Reading side-chain changes in a nanobody against the Gp47 protein

A lysine on a helix of the Gp47 protein stood out at this site, because the starting nanobody met it with a backbone hydrogen bond, a salt bridge and an aromatic ring. Nearby lay hydrophobic helical surface and an acidic loop. All structures and binding effects described here were computed, not measured.

Target: MNLEEVKESRLNELEKKYKPIIEAYNDTVEMVNSIEIKDNDSIDIIICKLYILTNNVNVTLKLLSKSEYRINNRKVNSSDISEILNSISKKETNQIKAFAKKQFLNNKKKSIKLC

Starting nanobody: QVQLVESGGGLVQAGGSLRLSCAASGRTLSILAMGWFRQAPGKEREIVGAIEEIIGSTYYADSVRGRVTISRDYAQNTVYLQMNSLKPEDTAVYYCAAASRFNPRRYSEPSFYNYWGQGTQVTVSS

Modelled complex:
Amino acid sequence: MNLEEVKESRLNELEKKYKPIIEAYNDTVEMVNSIEIKDNDSIDIIICKLYILTNNVNVTLKLLSKSEYRINNRKVNSSDISEILNSISKKETNQIKAFAKKQFLNNKKKSIKLC
Amino acid sequence: QVQLVESGGGLVQAGGSLRLSCAASGRTLSILAMGWFRQAPGKEREIVGAIEEIIGSTYYADSVRGRVTISRDYAQNTVYLQMNSLKPEDTAVYYCAAASRFNPRRYSEPSFYNYWGQGTQVTVSS
């Protein structure tokens, strides 16, 4: 194998390793920059948008708590947020819900240790 | 819809202090950033400072650096602008603004903000 073939192989390895990471970064930045909470957004859409912005269920809860928002005449808790995110189908077609679901599942994988 | 109501403006001597308040009501879940702007007669509206709602980071214009502080009362849905060492050039109508978008690079842009208060007059006499 000549030096040009070795170099090309190395560049291909770098692309396979880093290109998906770069694409995820760019997609996430575009999503985050595009988020606007609209007057007619449902609460589950608002929760998804906030989760995308914060990447954290507890920070999302903190933001909801500043607004007197209630579920079933009680204060929202972190289980309500997790349940909403869990209930989103993996085949969801709404772009906001789908992105929030993917982010939620990725964070669950990070918290699970393989033993 | 979000409604913003400013208060605390008035006449103050140079070197004095004022605290402006902005009470938010309505669908406040929409608010991701809040800012204070001011407009002197014959001038364009300019940023004074802003606070984003995610982690509470603040931004201040260079013209007021070290003299103003933005703070938040989440229980009352109110943002404050504490102004110290006031100068005659601080005389302006001060506006509270809120954005339903998140973009830290745009907090100084009036067009970034969706909701505006009516303004409160601050007059600093020499």
């Amino acid at each position: 194998m000549n030096l040009e073939e070795v170099k090309e192989s190395r560049l291909n390895e770098l692309e396979k390793k880093y290109k998906p990471i770069i694409e995820a970064y760019n997609d996430t930045v575009e999503m985050v920059n595009s988020i606007e909470i609209k007057d007619n957004d449902s609460i589950d859409i608002i929760i998804c948008k906030l989760y995308i912005l914060t990447n954290n269920v507890n920070v999302t809860l903190k933001l909801l708590s500043k607004s007197e928002y209630r579920i079933n005449n009680r204060k929202v808790n972190s289980s309500d947020i997790s349940e909403i995110l869990n209930s989103i189908s993996k085949k969801e077609t709404n772009q906001i819900k789908a992105f929030a679901k993917k982010q939620f599942l990725n964070n669950k994988k990070k918290s699970i240790k393989l033993c | 819809q979000v409604q913003l109501v400013e208060s605390g403006g008035g006449l103050v001597q140079a070197g004095g202090s004022l605290r402006l308040s902005c009470a938010a009501s309505g669908r406040t879940l929409s608010i991701l950033a809040m800012g204070w702007f001011r407009q002197a007669p014959g001038k364009e509206r300019e940023i004074v400072g802003a606070i984003e709602e995610i982690i509470g980071s603040t931004y201040y214009a260079d013209s007021v650096r070290g003299r103003v502080t933005i703070s938040r009362d989440y229980a009352q849905n109110t943002v404050y602008l504490q102004m110290n060492s006031l100068k005659p050039e601080d005389t302006a109508v001060y506006y509270c603004a809120a954005a339903s978008r998140f973009n830290p690079r745009r907090y100084s842009e009036p067009s970034f903000y969706n909701y505006w208060g009516q303004g409160t007059q601050v007059t600093v006499s020499s």

Numbering runs sequentially along each chain, not by an antibody scheme. The lysine was target Lys66, and the loop ran through target Glu36, Ile37 and Asp39. Each trial modified the best design so far, called the reference, and was compared with it.

Trial 1 combined T28L in CDR1 with Y115R in CDR3, and predicted binding was improved. Binder Tyr115 had hydrogen-bonded to target Asp39, whereas arginine formed a salt bridge there. Binder Arg101 also gained a salt bridge to target Glu36, which lost its hydrogen bond to binder Asn114. Position 28 only grazed the target before and after. Charge pairing may have helped, although neither substitution was tested alone. Both entered the reference.

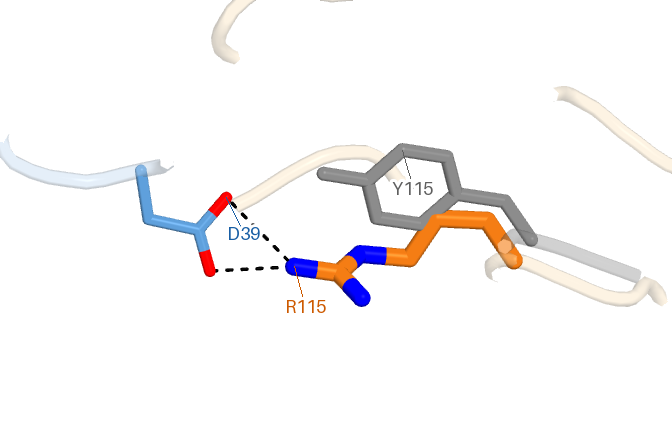
Y115R beside target Asp39, with the old side chain in gray, the new one in orange and target residues in blue. Throughout, dashed lines are the polar contacts of just the one model drawn; only those that persist from model to model count as bonds in the text.

The CDR3 substitution S100Y, in trial 2, was predicted to be neutral. Tyrosine kept the backbone hydrogen bond to target Ile37 but gave up the serine's bond to target Glu36. Binder Asn114 regained its bond to that glutamate, while binder Arg101 and Arg115 lost their salt bridges. These side-chain pairings therefore seemed partly dispensable. The reference was retained.

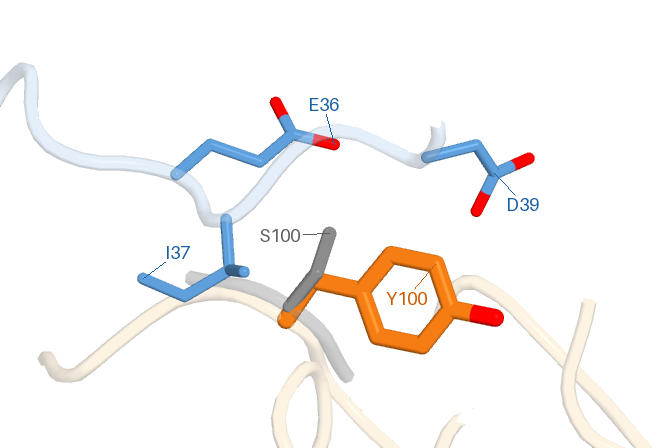
S100Y with target Glu36, Ile37 and Asp39.

Trial 3 joined S100R to the reversions L28T and R115Y, giving what was expected to be a much weaker binder. Binder Arg100 formed salt bridges with target Glu36 and Asp39, but binder Arg101 lost its own, Tyr115 returned to a hydrogen bond and Thr28 made no steady contact. The contacts did not explain so large a drop. The variant was discarded.

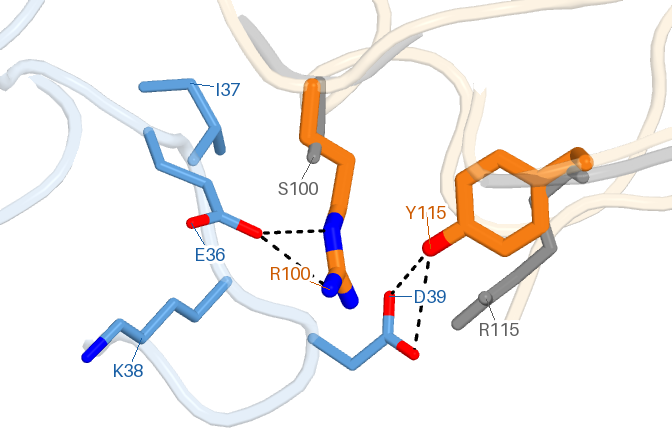
S100R and R115Y along target Glu36 to Asp39.

With L29I in trial 4, predicted binding was essentially unchanged. This CDR1 leucine had nestled against target Ile46, Leu64 and Ser67. Isoleucine lost the serine but kept the hydrophobic partners, suggesting that a similarly sized aliphatic group could do the same job. Leucine stayed in the reference.

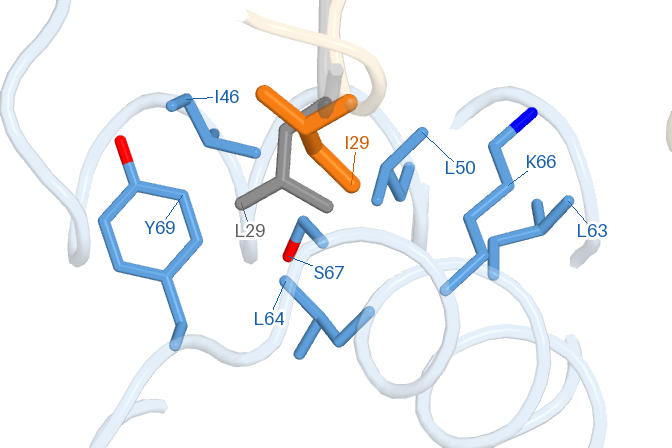
L29I among target residues including Ile46, Leu64 and Ser67.

Trial 5, L29W, was computed to be unfavorable. Tryptophan kept the leucine's partners and also reached target Ile37, whose backbone gained a hydrogen bond from binder Ser100. However, binder Ser100 and Arg101 lost their polar links to target Glu36, and binder Arg27 lost its bond to the target Asp41 backbone. The bulky ring may have disturbed the neighboring fit, and it was not kept.

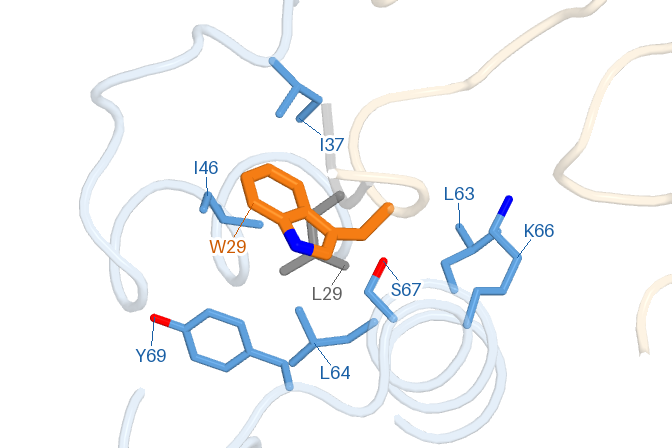
L29W near target Ile37, Ile46, Leu64 and Ser67.

In trial 6, the CDR1 substitution I31Y was predicted to be deleterious. The backbone of binder Ile31 had hydrogen-bonded to target Lys66, but tyrosine held no lasting contact. Binder Leu29 came away from target Ile46 and Leu64, and binder Ser30 from target Ile37. New contacts, including binder Arg27 with target Tyr69, suggested that the loop had shifted off its hydrophobic seat. Isoleucine was retained.

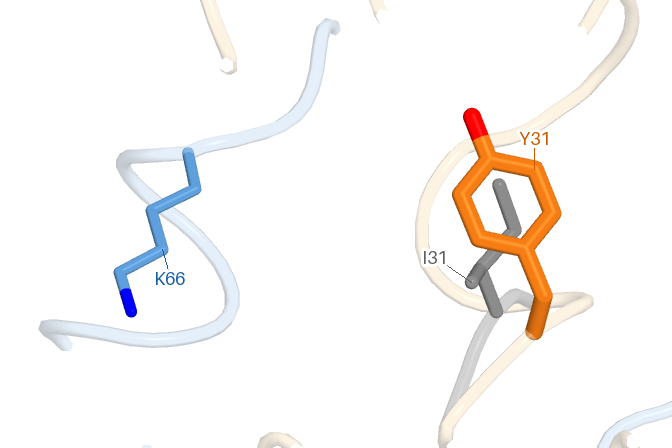
I31Y beside target Lys66.

For L29Q, L32A and F102M, made together in trial 7, predicted binding was sharply reduced. The variant could not be placed reliably, so its contacts were unknown. In the reference, binder Leu32 lay against target Ile37 and Leu53, and binder Phe102 in CDR3 also covered that leucine. Making position 29 polar while trimming this cover plausibly removed too much hydrophobic contact. None was adopted.

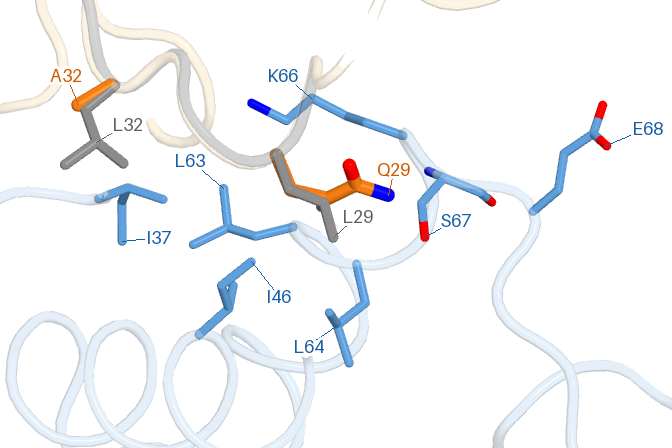
L29Q and L32A, laid onto the reference pose, near target Ile37, Ile46 and Leu64.

Trial 8 paired S100Q with R115N and was computed to be unfavorable. Binder Gln100 hydrogen-bonded to target Asp39 and the Ile37 backbone, but not to Glu36. Binder Asn115 no longer held the aspartate, and binder Arg101 lost its salt bridge. Weaker charge complementarity was a possible cause, though trial 2 had shed the same bridges without penalty. The reference stood.

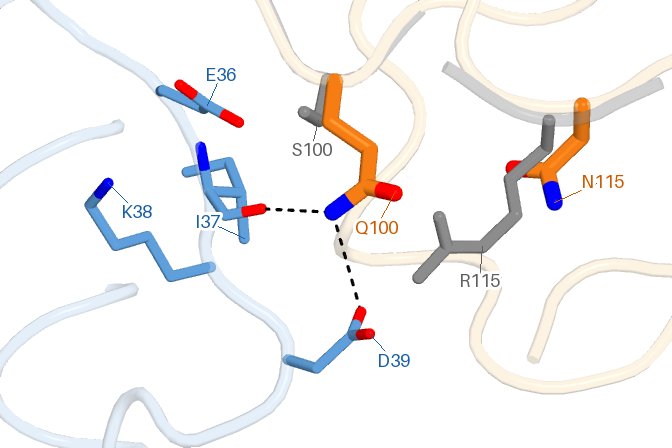
S100Q and R115N beside target Glu36 to Asp39.

E53I in CDR2 plus S100R, in trial 9, was predicted to be strongly deleterious, and no dependable binding geometry emerged. Binder Glu53 had formed the salt bridge with target Lys66, close to the framework's Arg72. Removing the acid may have left these positive charges poorly compensated, but the effect could not be separated from that of S100R. Both were dropped.

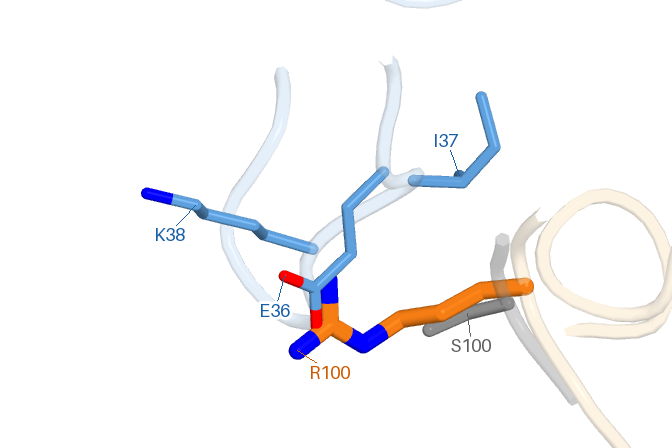
S100R, laid onto the reference pose, beside target Glu36, Ile37 and Lys38.

Trial 10 brought together E53L, S100R and R101K, and the result was expected to be a far weaker binder. Its position on the target was uncertain. Leucine could not replace the charge facing target Lys66, and the other substitutions altered both binder residues that had held target Glu36. Any of these could have contributed, and none was kept.

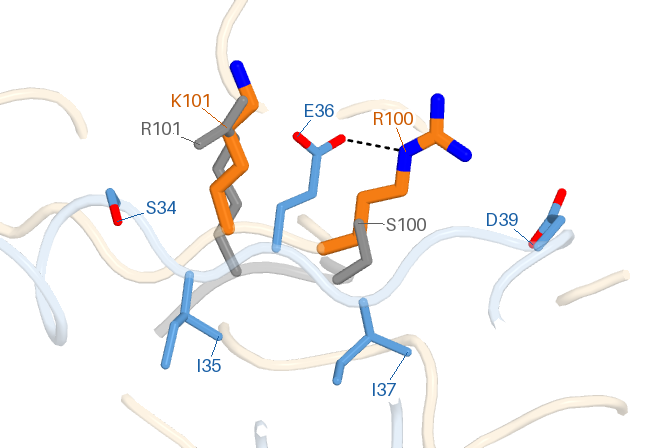
S100R and R101K near target Glu36, Ile37 and Asp39.

The set I31Y, I54L and R101Y, in trial 11, was computed to be highly unfavorable, again without a trustworthy pose. I31Y had already been unfavorable alone. The other changes reshaped the CDR2 side chain touching target Leu53 and removed a charge facing target Glu36, but their shares were unknown. The reference remained.

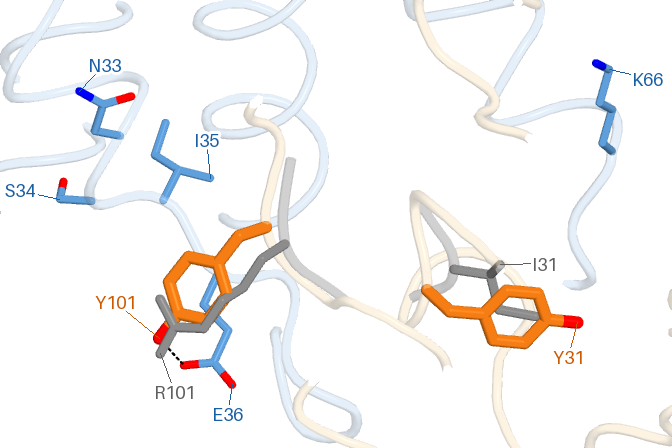
R101Y and I31Y with target residues including Glu36 and Lys66.

Trial 12 introduced R27K, E52D and N103L, one in each CDR, and was predicted to be beneficial. Binder Arg27 had bonded to the backbone of target Lys38, Asp39 and Asp41, whereas lysine held only Asp39. Binder Arg101 lost its salt bridge, and position 52 remained without steady contact. Binder Leu103, unlike the asparagine before it, rested against target Asn33. This added packing might have outweighed the polar losses, though no substitution was isolated. All three were carried forward.

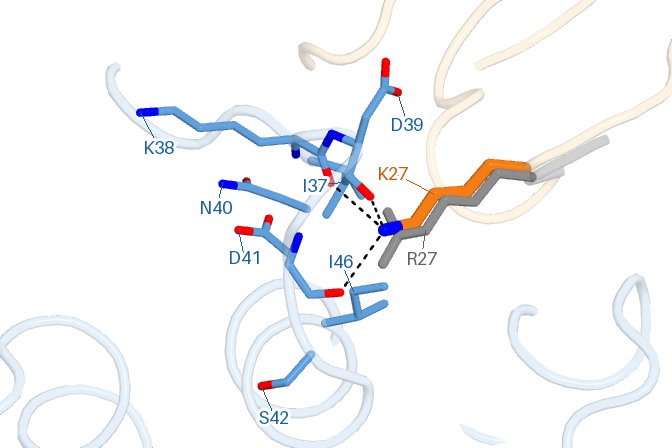
R27K beside the target loop containing Lys38, Asp39 and Asp41.

Predicted binding was improved by S30T in trial 13. Both serine and threonine at this CDR1 position touched target Ile37, so no new partner explained the gain. Threonine's extra methyl group may have fitted the hydrophobic side chain more snugly or steadied the loop. This variant became the reference.

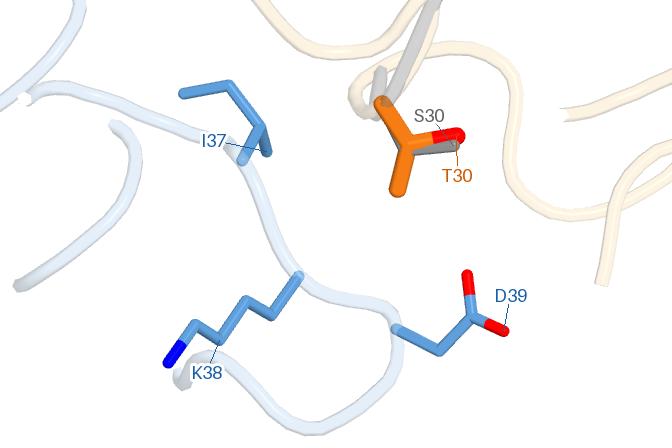
S30T next to target Ile37, Lys38 and Asp39.

Trial 14, I31L with S100P, was predicted to be severely deleterious and yielded no reliable placement. Both binder positions had made backbone hydrogen bonds, 31 to target Lys66 and 100 to target Ile37. Proline lacks an amide hydrogen and constrains the chain, so it may have broken the latter pairing, although the leucine could also have mattered. Neither was adopted.

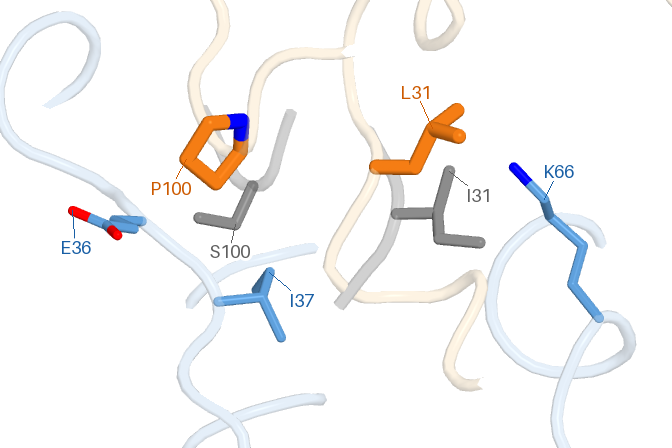
S100P and I31L with target Glu36, Ile37 and Lys66.

When L29Q was made alone in trial 15, predicted binding was greatly reduced. Glutamine still touched target Ile46 and Ser67 and gained a hydrogen bond to target Tyr69. It lost target Leu64 and Lys66, however, and binder Leu28 lost a backbone bond to that lysine, present in the current reference. A polar amide apparently suited this hydrophobic patch poorly, so leucine was kept.

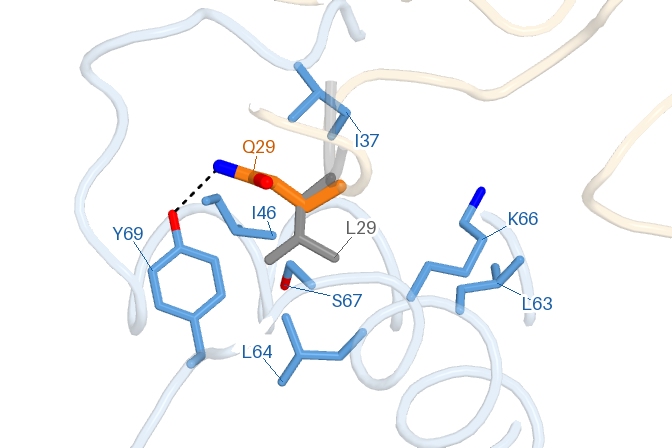
L29Q among target Ile46, Leu64, Lys66, Ser67 and Tyr69.

The best design was that of trial 13, carrying R27K, T28L, S30T, E52D, N103L and Y115R. It was expected to be a much stronger binder than the start, with moderate confidence in its modelled interface.

Final nanobody: QVQLVESGGGLVQAGGSLRLSCAASGKLLTILAMGWFRQAPGKEREIVGAIDEIIGSTYYADSVRGRVTISRDYAQNTVYLQMNSLKPEDTAVYYCAAASRFLPRRYSEPSFYNRWGQGTQVTVSS

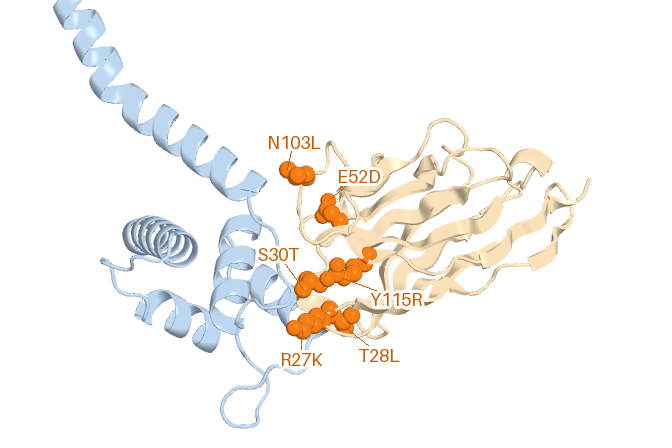
The final complex, with the target in pale blue, the binder in pale orange and side chains that differ from the start as orange spheres.

Overall, the predictions favored a medium-sized aliphatic residue at binder position 29 against target Ile46 and Leu64, threonine at 30 against target Ile37, and isoleucine at 31 with its backbone bonded to target Lys66. On evidence from combined substitutions only, they also favored an acid at binder position 53 for that lysine, hydrophobic residues at 32, 54 and 102 over target Leu53, leucine at 103 beside target Asn33, and arginine at 115 facing target Asp39. Binder position 100 accepted serine or tyrosine with its backbone paired to target Ile37, while arginine, glutamine and proline there appeared only in variants predicted to be weaker. The clearest things to avoid were tryptophan or glutamine at 29 and tyrosine at 31, each of which gained contacts somewhere yet lowered predicted binding.